# Substitutions in a nanobody directed at an ImmA/IrrE family metallo-endopeptidase

The target is an ImmA/IrrE family metallo-endopeptidase from Agathobaculum desolmans. Its binding site centres on a β-strand, the loop that follows it, and a second loop bearing lysine, proline and phenylalanine.

Target sequence: MQKISKKPLPSAIEQIRLDLKSGSADYASAVERLLAECSVPAVPGVTPVVAIAERLGFGVYSANFKNADAVCTMCDAFSPVKPFNQRRVIVVNANEQAIGKQLAIAHELGHFMLHCSDTHEFYERLPKELHSGRRSQQEDEANRFATELLMPKRAVRVALEDLQFSLMSVKACFLSKTFLVSEKMALKRLEEIENL

Starting nanobody sequence: QVQLVESGGGLVQAGGSLRLSCAASGFTSDGKLIGWYRQAPGKEREFVAAIDLTDGTTYYADSVKGRFTISRDNAKNTVYLQMNSLKPEDTAVYYCAVMDRDGTLDDDEDTYWGQGTQVTVSS

All structures and outcomes here are computed, and none has been checked by experiment. Initially, binder T58 and Y60 form backbone hydrogen bonds with target N64 and S62, while binder L33, Y37, F47, A50 and M99 surround target P83. Each design is compared with the parent sequence, meaning the best one up to that point.

## L33V, T104V and D106N

Binder L33 in CDR1 rests against target K82 and P83. In CDR3, T104 grazes target S79, P80 and K82, and D106 has no stable partner. Together the substitutions are expected to reduce affinity. V33 retains only target P83, V104 disengages, N106 brushes target Q2, and binder L105 leaves target N85. Thinner packing around the loop may be responsible.

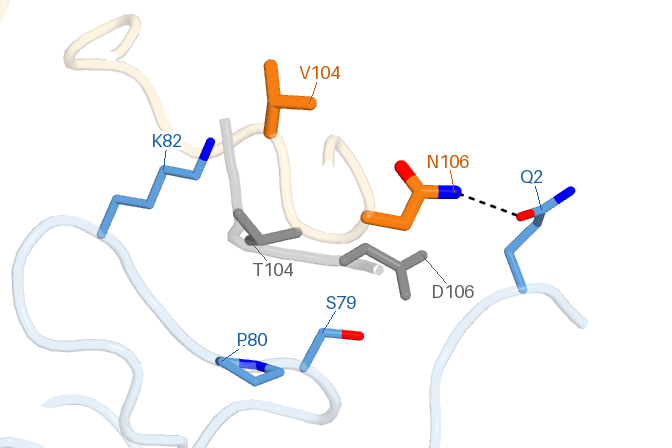
Binder D106N and T104V near target Q2, S79, P80 and K82, with old side chains gray, new ones orange and target residues blue. Only one of the repeated predictions is pictured each time, with dashes for its possible hydrogen bonds; the text goes by what most predictions agree on, which may be fewer bonds.

## D55W and T58D

In CDR2, binder D55 lightly contacts target K66, and T58 hydrogen-bonds to target N64. A large reduction in affinity is expected. The variant cannot be placed reliably on the target, so contacts offer no explanation. Either a charge at the backbone pairing or the bulky tryptophan could be at fault.

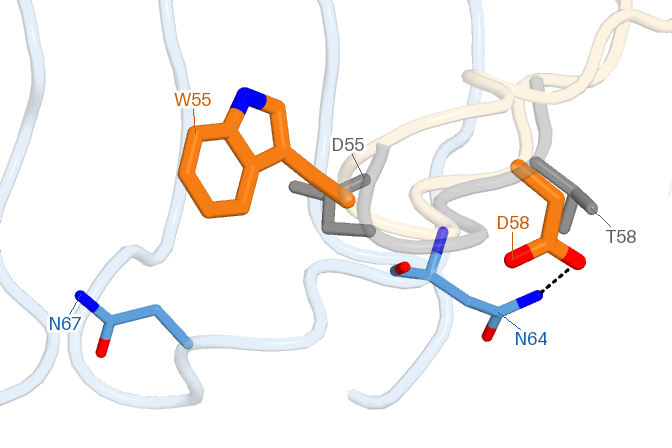
Binder T58D and D55W with target N64 and N67.

## G103A

Binder G103 in CDR3 just reaches target K82. Adding a methyl group leaves expected affinity essentially unchanged. A103 makes no lasting contact, and binder L105 loses its packing against target K82, which suggests that these contacts contribute little.

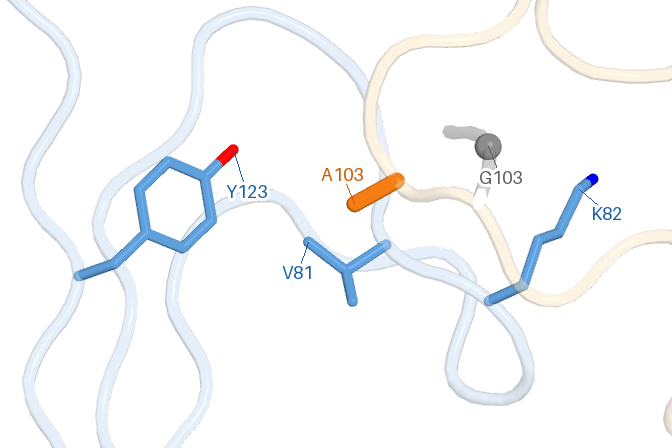
Binder G103A with target V81, K82 and Y123.

## L33I, T57I and D107N

Binder L33 contacts target K82 and P83, T57 in CDR2 lies against target F65, and D107 in CDR3 has no regular partner. This design is expected to enhance affinity and becomes the parent sequence. I33 keeps target P83, I57 skims target A63 through K66, and N107 remains free. Binder T58 gains a backbone hydrogen bond to target N64. Isoleucine, β-branched like threonine but nonpolar, may settle CDR2 against the target, although no substitution is isolated.

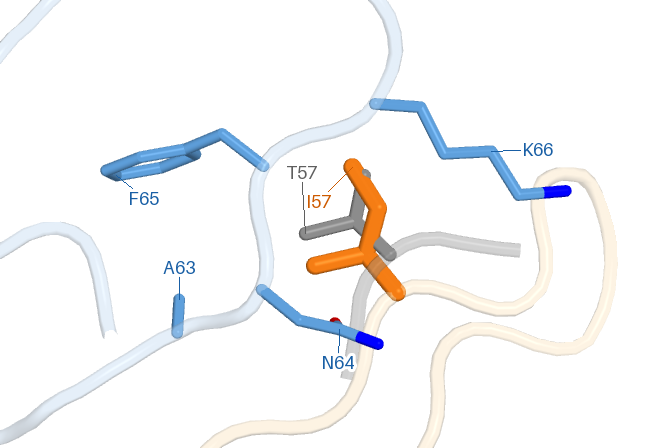
Binder T57I with target A63, N64, F65 and K66.

## T104D

In the new parent sequence, binder T104 makes a backbone hydrogen bond to target K82. Aspartate is expected to have little effect on affinity. The bond disappears, as does the packing of binder L105 against target P80 and K82. No salt bridge forms, and this part of CDR3 again appears to supply little.

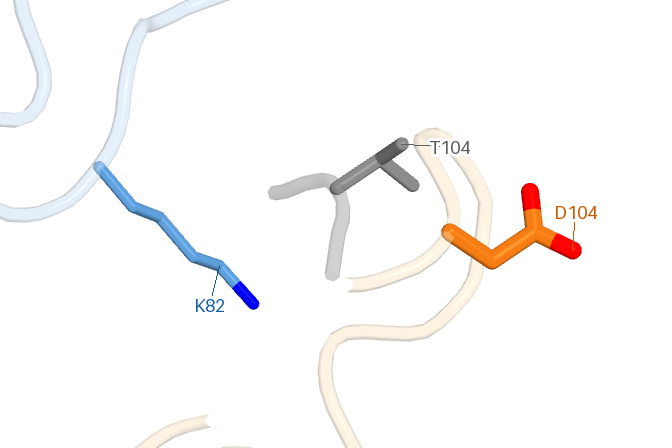
Binder T104D with target K82.

## T58E and G103Y

Binder T58 bonds to target N64 through both backbone and side chain, while G103 grazes target K82. The pair is expected to reduce affinity sharply. No dependable binding orientation emerges. An acidic residue at 58 is again a suspect, but tyrosine could also distort a turn that glycine accommodates.

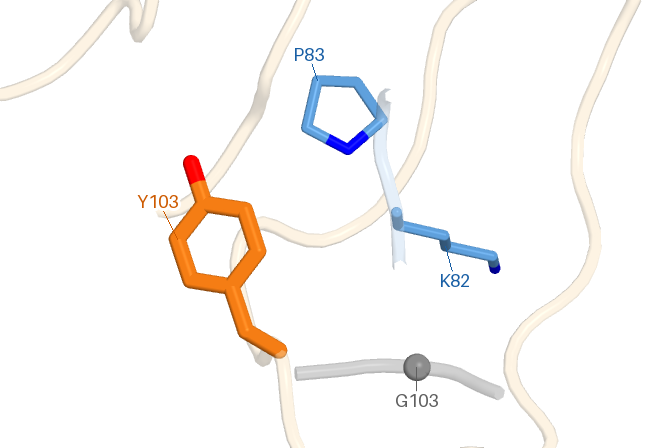
Binder G103Y, superimposed on the earlier design's pose, with target K82 and P83.

## T58V and D110L

These substitutions remove the hydroxyl that binder T58 offers target N64 and the charge of CDR3 residue D110, which lies at the edge of target K82. Expected affinity stays about level, and the parent sequence is retained. V58 preserves the backbone bonds and leans on target N64, while L110 remains marginal. Binder D62 gains contact with target V60 and a salt bridge to target K101, and binder K65 no longer sits near that like charge. The hydroxyl seems dispensable, though the contacts do not explain why these gains bring no net benefit.

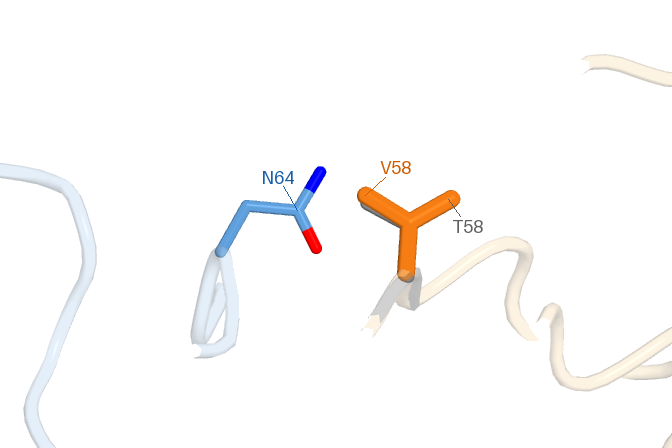
Binder T58V with target N64.

## T58I and R101K

Binder T58 is hydrogen-bonded to target N64, whereas binder R101 in CDR3 makes no persistent contact. Enhanced affinity is expected, and both substitutions are carried forward. I58 keeps the backbone bonds, and the new lysine brushes target K82. Binder D62 now meets target V50 and V60 and pairs with target K101, whose repulsion with binder K65 is relieved. Binder L105 leaves target P80. Isoleucine may suit the extended backbone, but the valine design shows similar gains, so these contacts cannot be the whole explanation.

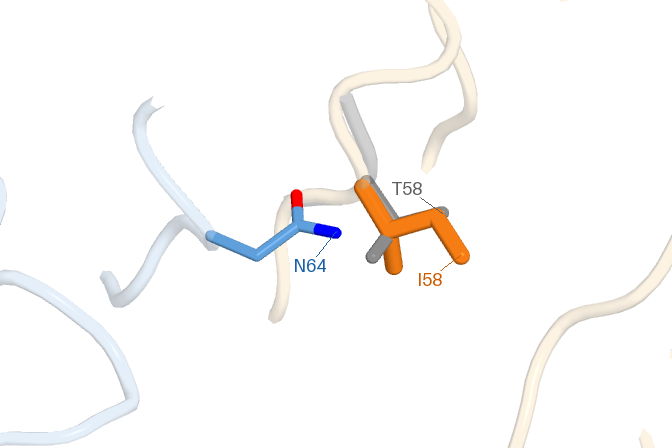
Binder T58I with target N64.

## Y59R and D100E

The ring of binder Y59 in CDR2 lies against target A63 and F84, and D100 in CDR3 makes a backbone hydrogen bond to target K82. Replacing both is expected to reduce affinity greatly. The nanobody adopts a different orientation, with R59 bonding to target Y61 and Q86 and E100 forming a salt bridge with target K66. These polar contacts probably fail to make up for the lost aromatic packing.

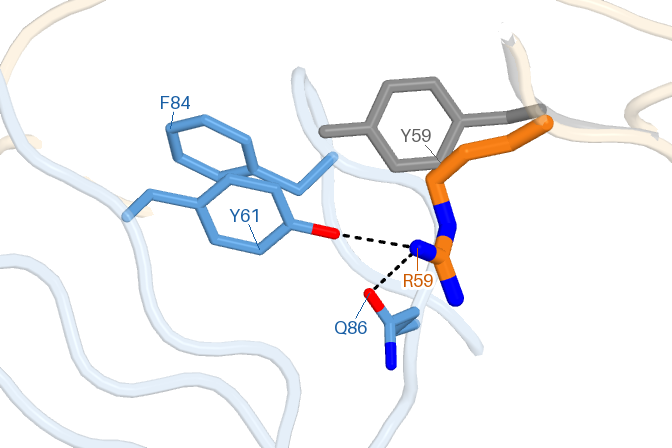
Binder Y59R with target Y61, F84 and Q86, the old binder superimposed on the new pose.

## L105A

Binder L105 in CDR3 sits against target K82 and N85. Shortening it is expected to enhance affinity, and A105 enters the parent sequence. Alanine only grazes target K82, so added contacts do not account for the gain. A large hydrophobic group may be poorly suited to these polar neighbours.

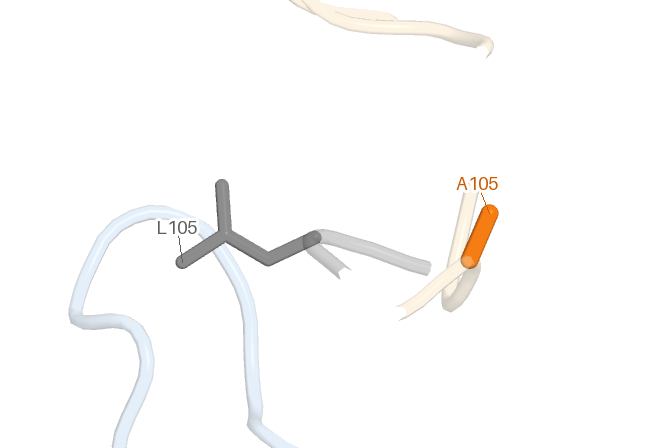
Binder L105A, the old binder superimposed on the new pose, with no target residue close enough to draw.

## I57S, D106T and D110S

Binder I57 now rests on target K66 and D106 on target P80, while D110 is just within reach of target K82. The expected result is a steep reduction in affinity. S57 and T106 both disengage, S110 stays peripheral, and binder I58 loses a backbone hydrogen bond to target N64. Loosening CDR2 and CDR3 at once may explain the size of the effect.

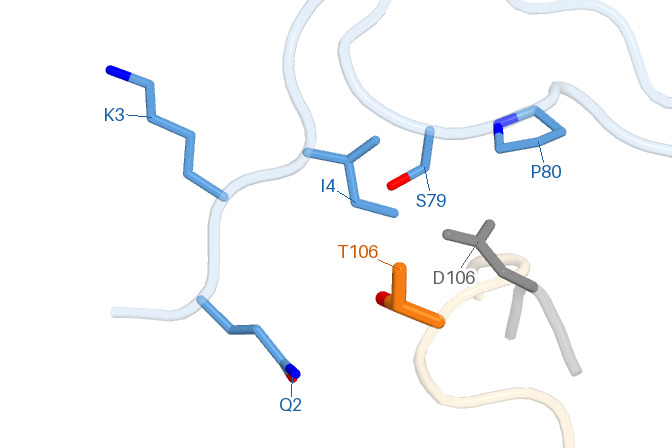
Binder D106T with target Q2, K3, I4, S79 and P80.

## D55Y and T104H

Both original binder residues make only glancing contacts, D55 with target K66 and T104 with target S79 and K82. The aromatic replacements are expected to reduce affinity. Y55 still merely brushes target K66, and H104 skims target S79, P80, V81 and Y123. The rings seem to add bulk without firm packing, while a negative charge near a lysine is lost.

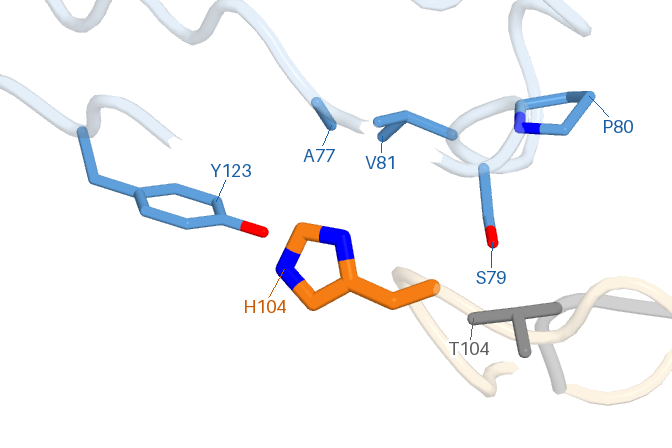
Binder T104H with target A77, S79, P80, V81 and Y123.

## I57Y, M99Q and D100Y

Binder I57 contacts target K66. In CDR3, M99 covers target K82 and P83, and D100 lightly meets the same lysine. Affinity is expected to fall. Y57 nevertheless lies against target F65 and K66 and bonds to the latter's backbone, Q99 adds a hydrogen bond to target N85, and Y100 makes a backbone bond to target K82. The new bonds may not repay the cost of stripping water from polar groups.

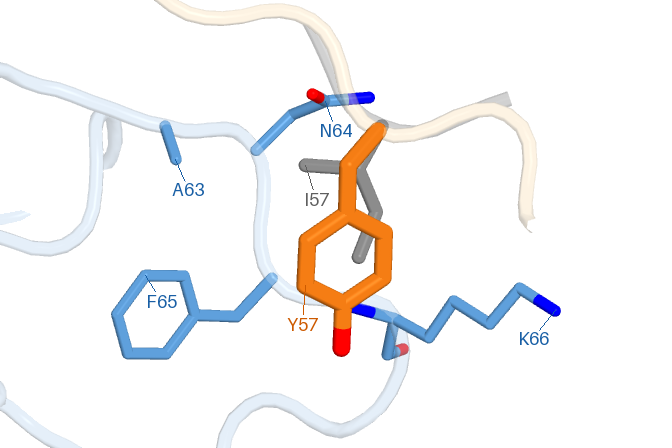
Binder I57Y with target A63, N64, F65 and K66.

## I33L, I57S and I58T

These binder isoleucines engage target P83, K66 and N64, respectively. Exchanging all three is expected to reduce affinity. L33 regains target K82, S57 bonds to the backbone of target K66, and T58 trades a backbone bond to target N64 for a side-chain one. Binder Y59 gains target V91, but binder A61 and D62 lose contacts with target Y61, V50 and V60, and binder K65 again approaches target K101. A weaker framework fit along the strand is a plausible cause.

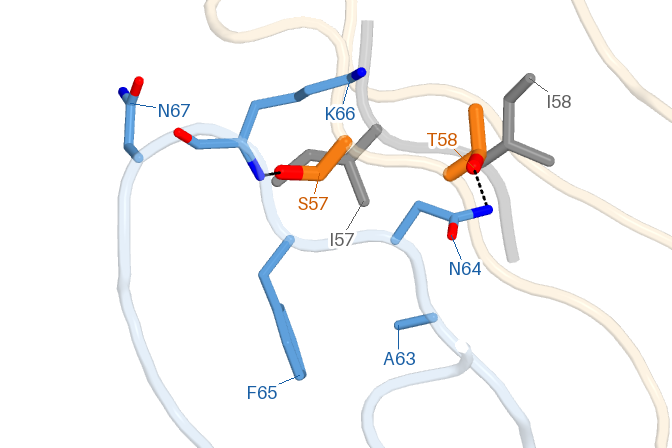
Binder I58T and I57S with target A63 through N67.

## I58T, D106E and D110I

Binder I58 pairs with target N64, D106 lies against target P80, and D110 grazes target K82. Reduced affinity is expected for this combination. T58 keeps the backbone bonds and adds a side-chain bond, but E106 only skims target S79 and P80, and I110 loses touch. The extra bond apparently does not offset the looser CDR3 or the missing isoleucine.

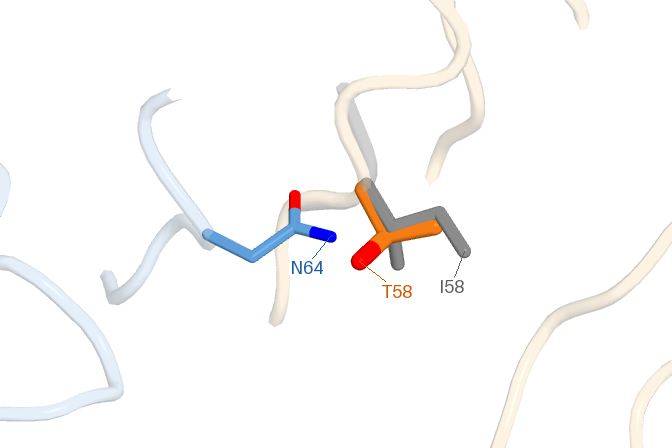
Binder I58T with target N64.

## A50V and K101D

Binder A50 in CDR2 sits directly against target P83, and binder K101 brushes target K82. These substitutions are expected to reduce affinity severely, and no trustworthy arrangement of the complex is found. Valine may crowd the proline, although the charge reversal in CDR3 cannot be excluded.

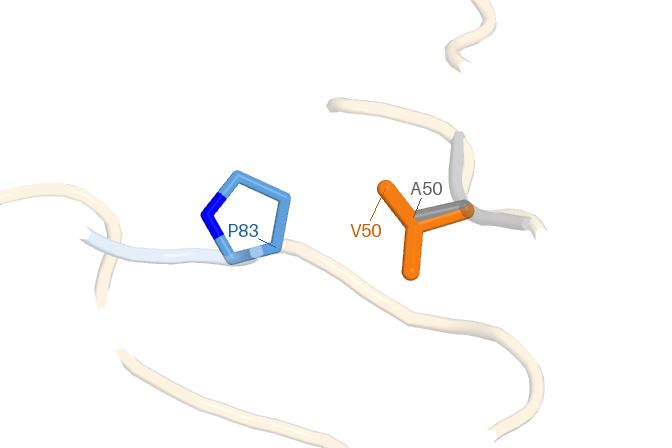
Binder A50V, superimposed on the earlier design's pose, with target P83.

## T104W

Binder T104 has slight contact with target S79 and K82. Tryptophan here is expected to reduce affinity. W104 forms a backbone hydrogen bond to target K82, and binder D55, A105 and W113 gain contacts with target K66, K82 and M1, respectively. These gains leave the result unexplained, though a large ring may strain a loop that tolerates aspartate.

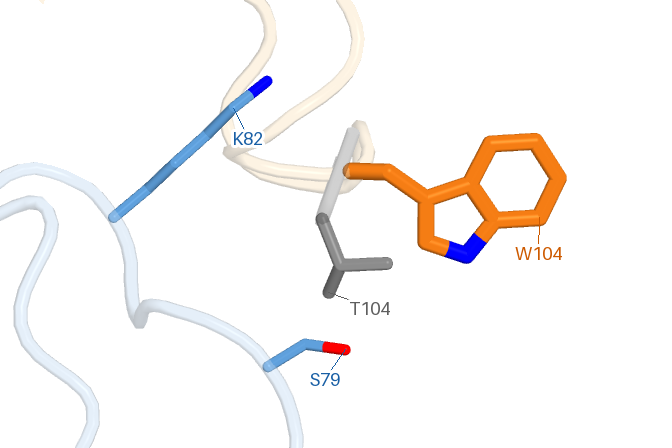
Binder T104W with target S79 and K82.

## D55L and G103L

Binder D55 and G103 lie at the fringes of target K66 and K82, respectively. With leucine at both positions, a large drop in affinity is expected. L55 makes a backbone bond to target K66, and L103 grazes target P80 and V81. Binder I57 and K65 lose their packing, and target K101 loses its salt bridge with binder D62 while nearing binder K65. Added bulk at the periphery may unseat the central interface.

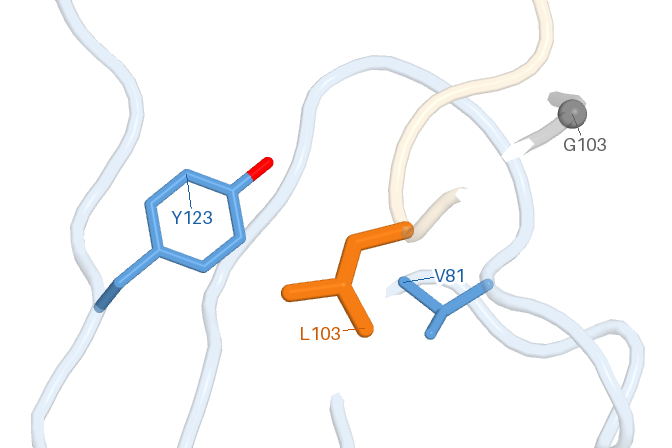
Binder G103L with target V81 and Y123, the old binder superimposed on the new pose.

## L33I, T57I, T58I, R101K, L105A and D107N combined

The best design overall is the one produced by L105A. Its accumulated substitutions are expected to enhance affinity greatly over the starting nanobody, and its interface is predicted with confidence.

Final sequence: QVQLVESGGGLVQAGGSLRLSCAASGFTSDGKIIGWYRQAPGKEREFVAAIDLTDGIIYYADSVKGRFTISRDNAKNTVYLQMNSLKPEDTAVYYCAVMDKDGTADNDEDTYWGQGTQVTVSS

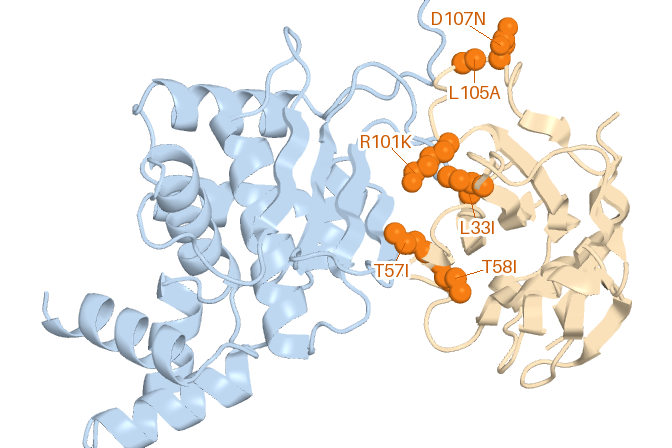
The whole final complex, with the target pale blue, the binder pale orange and side chains that differ from the start as orange spheres.

The predictions favor a binder that pairs with the target's backbone, through binder I58, Y60 and D62 opposite target N64, S62 and V60. They prefer nonpolar, β-branched isoleucine at binder positions 57 and 58, an aromatic ring at 59 against target A63 and F84, and an acid at 62 facing target K101. Around target P83, they favor hydrophobic binder I33, F47 and M99, a small residue at 50, and the hydrogen bond from binder Y37.

In CDR3, the preferred model keeps positions 103 to 105 compact, with binder D106 against target P80 and binder T111 bonded to target K82. Single substitutions support alanine at 105 and argue against tryptophan at 104. On the weaker evidence of combined substitutions, the predictions disfavor acids at 58, serine or tyrosine at 57, arginine at 59, replacement of D106, and added bulk at 50 or 55 or beyond alanine at 103. Extra peripheral contacts do not by themselves raise predicted affinity.